Student: The target is the DUF4376 domain-containing protein from Halomonas saccharevitans.

Its sequence: MYAKWMEGDQRFAFSPTDNGGVSITKTHHRELLTAESQGKLLRPDESGVPITADRPPPTIEELAEQKRQEIATALADALAAGMPYTMPDGSEDTVQMLAEDRQNLLGLAIEARDLKAAGVTDPVQEFRGLSNTRYPMTPDQVIALTDAALSHYKVLLQQSWDRKDVIDAALAAEDRDKIEAVVW

The starting minibinder: NYMIRMLERTIRRIEKFIEKIKEELKKVSPGDEKKRRRLERRLKALEKLLKFLKAWKKALEEQAKQ

A model of the two together, with the target as the first chain:
């Protein structure tokens, strides 16, 4: 087994045939892969032989990217949770807020505004909550629900931007502790 | 994005329809109060719909920048 340090990629290339790297045993190769799977890095020694090393702490740029991903995941989780809403009959339910649900809300809102413009005041529309309960709704009630959904969506998006702005400012200030302190 | 493009097309169609209603309002006879009120209610409804659609489009654009 041959192990070649790839300077441009900062990692070893392993080959069963001579790749210009150093010769290692198959047992040594398996030990290196096991160590790598356990979170160790592989680095060349003075002779180019692969050795294990501790993983360095993240750079501040890596930490900021990790925190940005944490915020993106929190936004996705908040959208998946949906908007708590008191339905017209007094029931507590949830308005679903995923991509397909947002499309359905938009269609329902357009229909409600057309019906209202036509003078319809009867509960001729229907909304399905997360509970799978179907709620008869007037056009005005659909408008109120879909206005609330739009507001909820805008609040979540703004919260995501606000957190990302704090991360970016802290990165520019080289303030690691402030990046770590950012939460949803 | 499909939803943003759909909203852009819908917004443009509503804007054109609003302009047609405004031109019709200029032509309403002074004594035809029923027609004038009908056109004004329709115009207000379309303007509210347009505002809602533009706000929804802005939210979708903001999510796409996330």
């Amino acid at each position: 087994m041959y192990a070649k340090w790839m300077e441009g990629d900062q990692r070893f290339a392993f080959s069963p045939t001579d790749n210009g790297g150093v010769s290692i045993t198959k047992t040594h190769h398996r030990e290196l892969l096991t160590a790598e799977s356990q979170g160790k890095l592989l680095r060349p020694d003075e002779s180019g032989v692969p050795i294990t090393a501790d993983r360095p702490p993240p750079t501040i740029e890596e930490l900021a990217e990790q925190k940005r991903q944490e915020i993106a995941t929190a936004l996705a989780d908040a959208l998946a949770a949906g908007m708590p809403y008191t339905m017209p009959d007094g029931s507590e339910d949830t308005v679903q807020m995923l991509a397909e649900d947002r499309q359905n809300l938009l269609g329902l809102a357009i229909e409600a505004r057309d019906l209202k413009a036509a003078g319809v005041t009867d509960p001729v529309q229907e909304f399905r909550g997360l509970s799978n309960t179907r709620y008869p709704m007037t056009p005005d009630q659909v408008i109120a629900l879909t206005d609330a959904a739009l507001s909820h969506y805008k609040v979540l998006l703004q919260q995501s931007w606000d957190r990302k702005d704090v991360i970016d400012a802290a990165l520019a200030a080289e303030d690691r502790d402030k990046i770590e302190a950012v939460v949803w | 994005n499909y939803m943003i493009r759909m909203l852009e097309r819908t917004i443009r169609r509503i804007e054109k329809f609003i302009e047609k209603i405004k031109e019709e309002l200029k032509k309403v006879s002074p004594g035809d109060e029923k027609k004038r009120r009908r056109l004004e209610r329709r115009l207000k409804a379309l303007e509210k719909l347009l505002k809602f659609l533009k706000a929804w489009k802005k939210a979708l654009e903001e999510q796409a920048k996330q």

Tutor: All the structures and outcomes here are computed predictions, and none comes from an experiment.

Student: With the starting design as the reference, what is the net effect of R42A on binding?

Tutor: A predicted net loss, so the reference stays. Neither arginine nor alanine at position 42, in the binder's second helix, keeps a steady contact with the target, so the contacts don't explain this result.

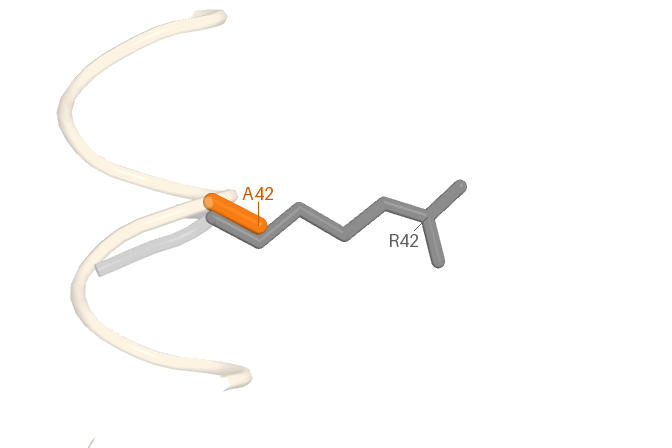
R42A is shown with the old side chain gray and the new one orange; target residues, blue in the close-ups, are too distant to appear here. Dashes in these pictures mark polar contacts in a single prediction; the text counts only contacts that most of the models share.

Student: If we swap in L49D/F52L/Q66H, does the binder hold onto the target any differently?

Tutor: Yes, its predicted hold is far weaker, and it has no reliable placement. In the reference, binder Leu49 rests against target Ile110 and Arg113, while binder Phe52 lies across target Ala109, Arg113, Thr146 and Leu150. The binder's last residue, Gln66, hydrogen-bonds to target Ser160 and Lys164. Putting a charge beside Ile110, removing the aromatic ring or disturbing those bonds could each be costly.

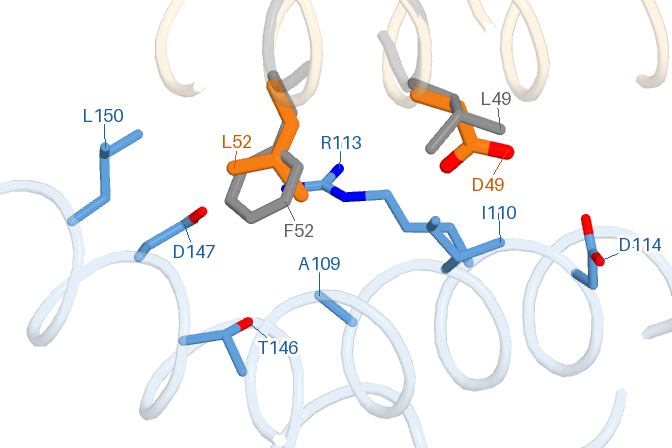
F52L and L49D are laid onto the reference pose, near target Ile110, Arg113, Thr146 and Leu150.

Student: I need a binder at least as good as the reference. Does F52Q/A55K/L60M clear that bar?

Tutor: No, it is predicted to fall far short, with its position on the target uncertain. The binder trades Phe52's nonpolar ring for an amide, gains a long charged chain where Ala55 grazes target Leu150, and replaces Leu60, which leans on target Tyr153. Polar groups may suit this patch poorly, but the edits can't be judged separately.

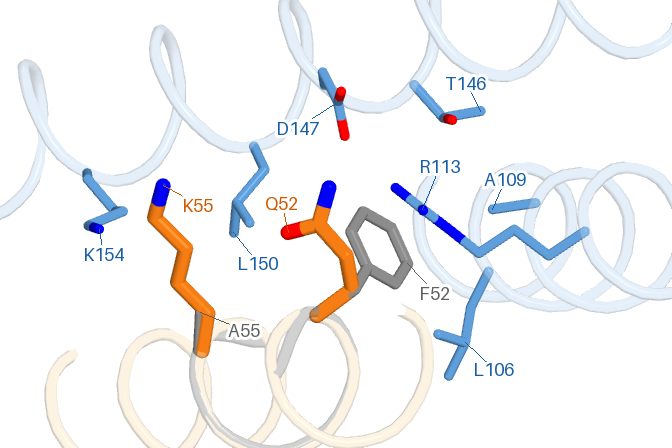
F52Q and A55K are overlaid on the reference pose, beside target Ala109, Thr146, Leu150 and Lys154.

Student: What does K48W/W56F/E62I do to binding overall?

Tutor: It brings a large predicted loss and leaves no trustworthy complex. Binder Trp56 normally nestles against target Arg102, Leu105, Leu106 and Leu150, a space phenylalanine may underfill. However, the binder also gives up Glu62's hydrogen bond to target Trp161 and adds bulk where Lys48 skims target Arg113.

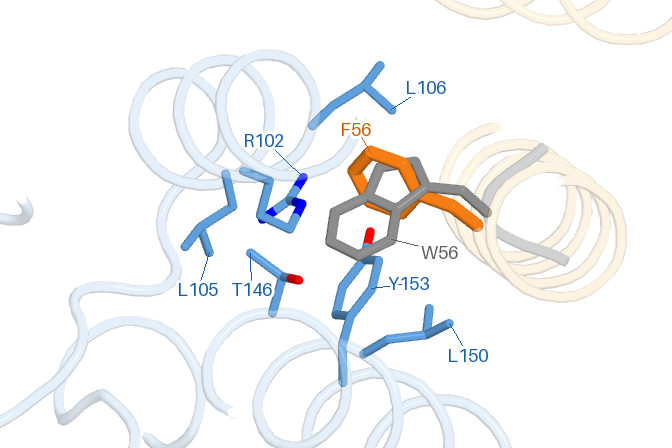
W56F is shown among target Arg102, Leu105, Leu106 and Leu150.

Student: Does the binder hold on differently with L53R/A55Y/Q63E?

Tutor: Yes, it is expected to lose much of its hold, and no clear binding arrangement emerges. In the reference, binder Leu53 meets target Ile110, and binder Gln63 hydrogen-bonds to target Arg102 and Tyr153. Arginine may be a poor partner for Ile110, and tyrosine at binder position 55 may crowd target Leu150, though this design isolates no cause.

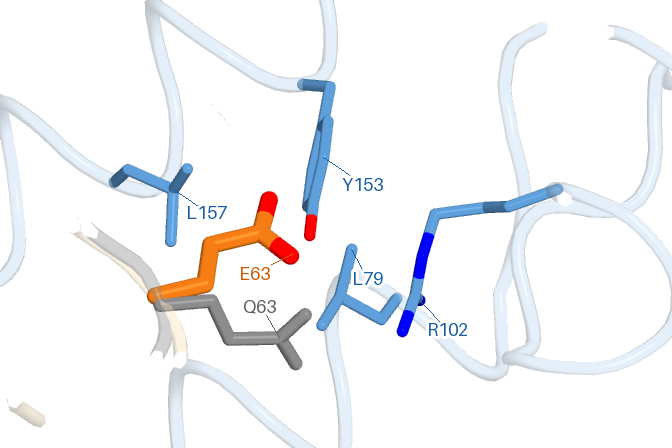
Q63E is placed on the reference pose, near target Arg102, Tyr153 and Leu157.

Student: Is M3F/W56L/L60T at least as good as the reference?

Tutor: No, predicted binding is far worse, and the binder can't be placed with confidence. Met3, in its first helix, ordinarily touches target Gln103 and Leu106. Its Trp56 also meets Leu106, and its Leu60 meets target Tyr153. Enlarging the first while shrinking the other two plausibly spoils a shared nonpolar surface.

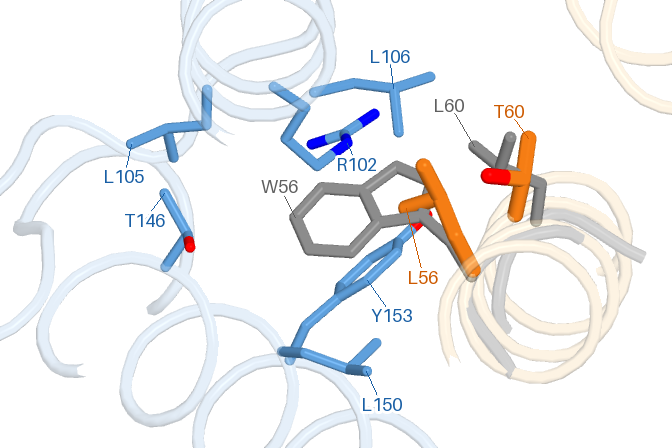
W56L and L60T are superimposed on the reference pose, with target Arg102, Leu106, Leu150 and Tyr153.

Student: What is the net effect of L46Y?

Tutor: A net gain in predicted binding, making this the new reference. Leu46, in the binder's second helix, has no steady partner. Tyrosine reaches target Asp114 and Ala117 and hydrogen-bonds to Asp114, so its length and hydroxyl probably help. Binder Arg42 and Ala45 also settle against Ala117, while binder Phe52 loses contact with target Arg113.

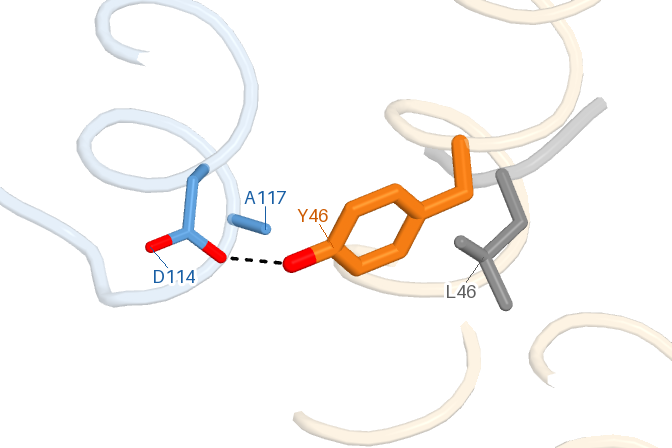
L46Y is shown with target Asp114 and Ala117.

Student: If we add R41T/E62R/Q63E, does the hold change?

Tutor: Yes, it is predicted to hold better, and all three edits carry forward. Binder Glu63 forms a salt bridge with target Arg102 where glutamine makes a hydrogen bond, and it keeps the hydrogen bond to target Tyr153. Binder Arg62 lies against target Trp161, which glutamate only brushes in the outgoing reference, and hydrogen-bonds to target Gln158. Binder position 41 has no steady contact either way. The new charge pair is a plausible contributor, but no edit can take sole credit.

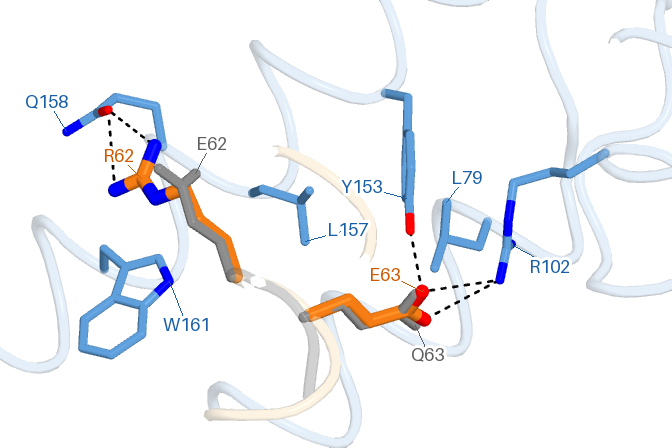
Q63E and E62R appear with target Arg102, Tyr153, Gln158 and Trp161.

Student: Does A45V/Y46F/Q66R meet the standard of this new reference?

Tutor: No, its computed binding falls short. Binder Phe46 still touches target Ala117 but lacks the hydroxyl that bonds to target Asp114. Binder Arg66 loses glutamine's hydrogen bonds to target Ser160 and Lys164 and its close fit against Leu75 and Trp161. These losses may outweigh binder Val45's added contacts with target Arg113 and Lys116.

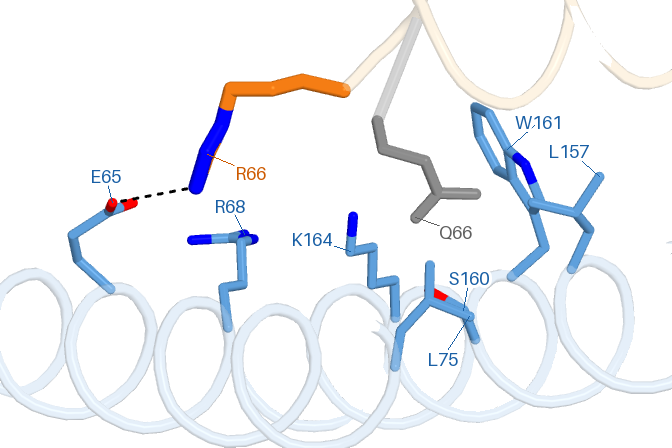
Q66R is shown near target Leu75, Ser160, Trp161 and Lys164.

Student: On balance, how does F52H/L53F/Q66M affect binding?

Tutor: The prediction is a large loss, with no dependable bound structure. The binder gets a smaller, more polar ring where Phe52 meets target Ala109, Thr146 and Leu150, and a bulkier group where Leu53 meets target Ile110. Methionine also can't reproduce the hydrogen bonds of binder Gln66. Any of these could contribute.

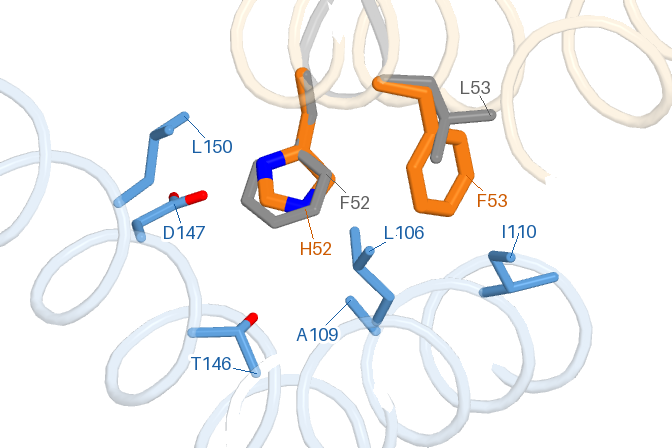
F52H and L53F are laid onto the reference pose, by target Ala109, Ile110, Thr146 and Leu150.

Student: Does L53T alone change the binder's grip?

Tutor: Yes, the modelled grip is far weaker, and where the binder sits becomes unclear. Threonine is shorter and more polar than leucine, and less suited to a helix. That suggests binder Leu53 matters for covering target Ile110, supporting its own helix, or both.

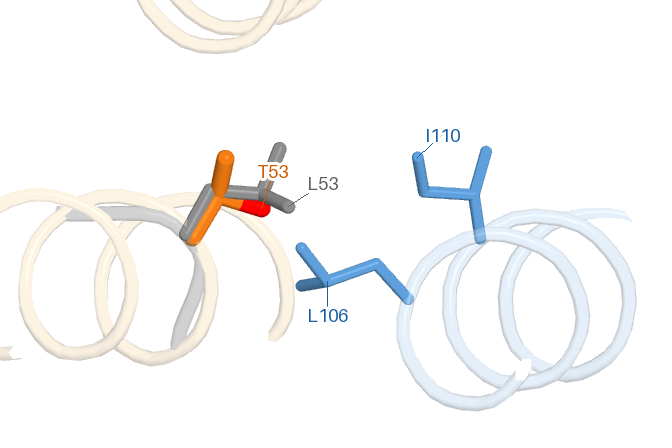
L53T is overlaid on the reference pose, next to target Leu106 and Ile110.

Student: Can A59Y match the reference?

Tutor: No, it is predicted to bind far worse and finds no convincing placement. Binder Ala59 sits directly against target Tyr153. Its methyl group probably lets the helices approach closely, leaving too little room for a ring.

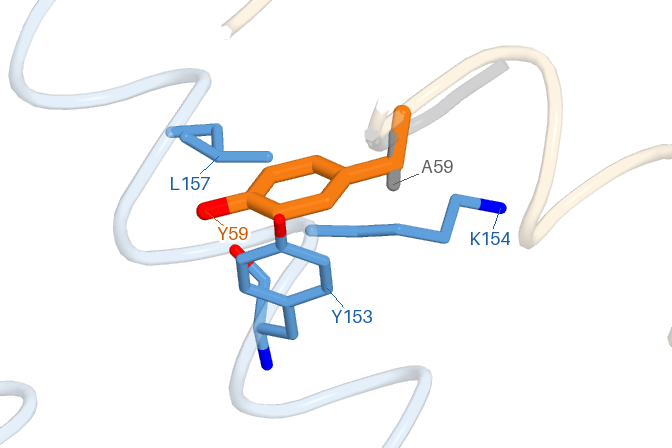
A59Y is set on the reference pose, beside target Tyr153, Lys154 and Leu157.

Student: What is the net result of A45F?

Tutor: A large loss in predicted binding. Binder Phe45 keeps alanine's contact with target Ala117 and adds Lys116, while binder Phe52 regains target Arg113. These contacts don't account for the loss, although the ring may be awkward to accommodate.

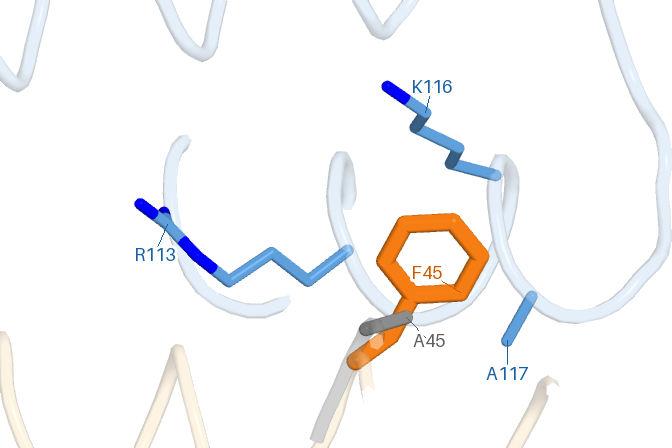
A45F is shown with target Arg113, Lys116 and Ala117.

Student: If we swap R42A into the current reference, does it hold any differently?

Tutor: Yes, it is predicted to hold better, and it becomes the reference. Arginine and alanine at binder position 42 both touch target Ala117, so the contacts offer no explanation. The same edit is unfavorable in the starting design, where this position has no steady contact, so its effect seems to depend on the rest of the binder.

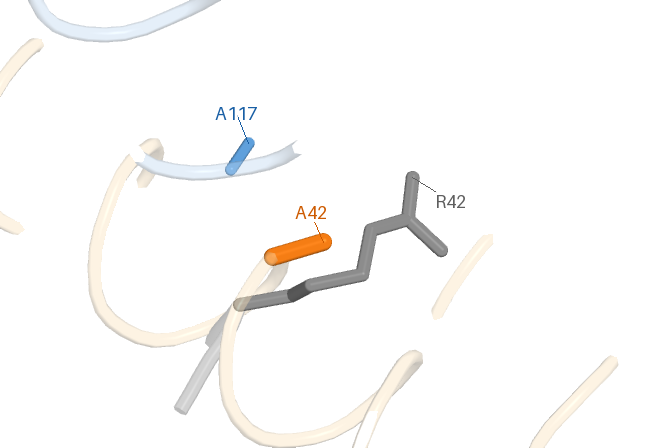
R42A is shown beside target Ala117.

Student: Does F52W clear the bar that design sets?

Tutor: No, its predicted binding is weaker. Binder Trp52 keeps phenylalanine's contacts with target Ala109, Thr146 and Leu150, adds Leu106, and hydrogen-bonds to target Asp147. But binder Trp56 loses its own contact with Leu106, so the larger ring may be intruding on its neighbor.

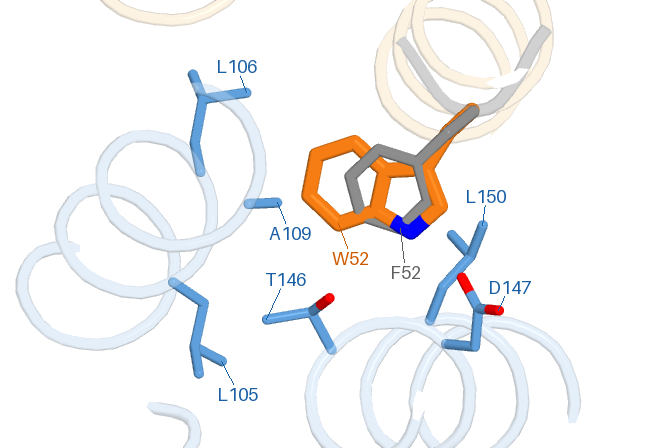
F52W appears among target Leu106, Ala109, Thr146, Asp147 and Leu150.

Student: And the overall effect of M6Q/T10A/F52W?

Tutor: A large predicted loss. In the binder's first helix, Gln6 gives up methionine's faint contact with target Leu106, while Ala10, like threonine, only grazes target Ile110. Binder Trp52 hydrogen-bonds to target Asp147 and the backbone of Thr146, yet binder Trp56 again loses Leu106. Binder Ala45 and Lys48 also part from target Ala117 and Arg113, respectively, suggesting a wider disturbance of the fit.

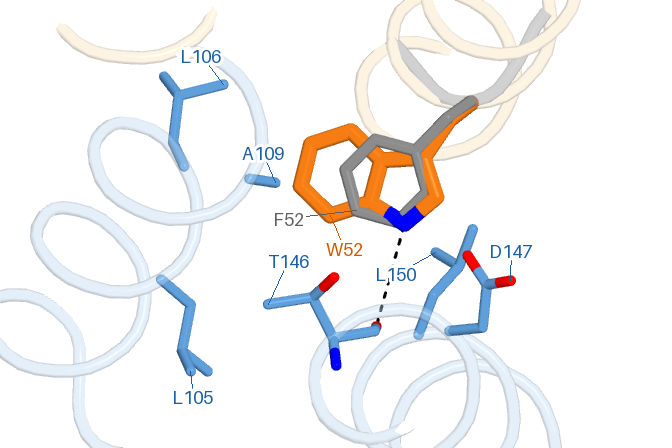
F52W is shown with target Leu106, Thr146 and Asp147.

Student: Does M6Q/K48D/R62E alter the binder's hold?

Tutor: Yes, it is expected to hold better, so these edits are kept. The contacts don't show why. Binder Gln6 loses the faint touch on target Leu106, and binder Asp48 only skims target Arg113, which lysine lies against. Binder Glu62 drops the hydrogen bond to target Gln158 and merely brushes Leu157 and Trp161. Replacing a positive charge with a negative one near Arg113 may help, but no design tests that alone.

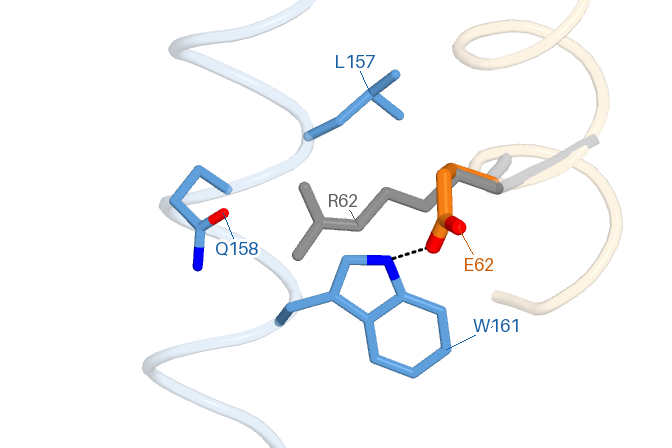
R62E is shown near target Leu157, Gln158 and Trp161.

Student: Which design is best overall?

Tutor: That last one, which carries M6Q/R41T/R42A/L46Y/K48D/Q63E, with position 62 back at its original glutamate. It is predicted to bind far better than the start, and its interface is modelled with confidence.

Its sequence: NYMIRQLERTIRRIEKFIEKIKEELKKVSPGDEKKRRRLETALKAYEDLLKFLKAWKKALEEEAKQ

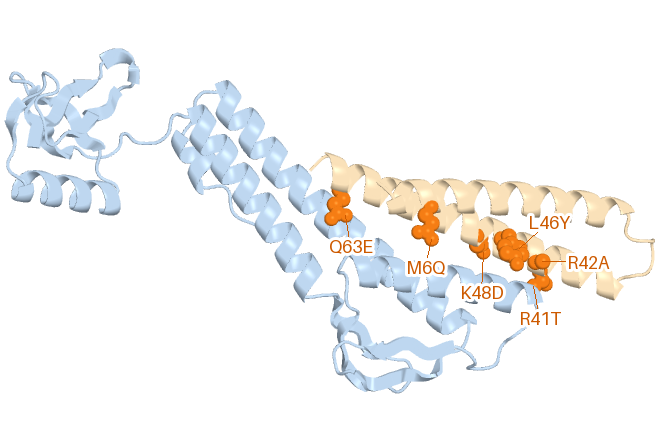
The final complex has the target in pale blue and the binder in pale orange, with side chains that differ from the start as orange spheres.

Student: So what does this target want from a binder?

Tutor: The predictions favor a helix with a closely fitted nonpolar face. Binder Leu49 and Leu53 cover target Ile110, and the rings of binder Phe52 and Trp56 fill the area around target Leu106, Ala109 and Leu150. Binder Ala59 and Leu60 meet target Tyr153, while Met3 reaches over from the first helix to target Leu106.

They also favor polar partners at both ends of that face. Binder Tyr46 offers a hydroxyl to target Asp114, binder Glu63 pairs with target Arg102, and binder Gln66 hydrogen-bonds to target Ser160 and Lys164. Of these, only the tyrosine is supported by a single edit.

In the improved designs, the predictions favor alanine at binder positions 42, 45 and 59. They argue against large rings at 45 or 59, tryptophan at 52 and threonine at 53. Less directly, the combined edits warn against shrinking Trp56 or putting charge into the nonpolar face. Extra contacts alone are a poor reason to enlarge a side chain here, since several bulkier replacements touch more of the target yet are predicted to bind worse.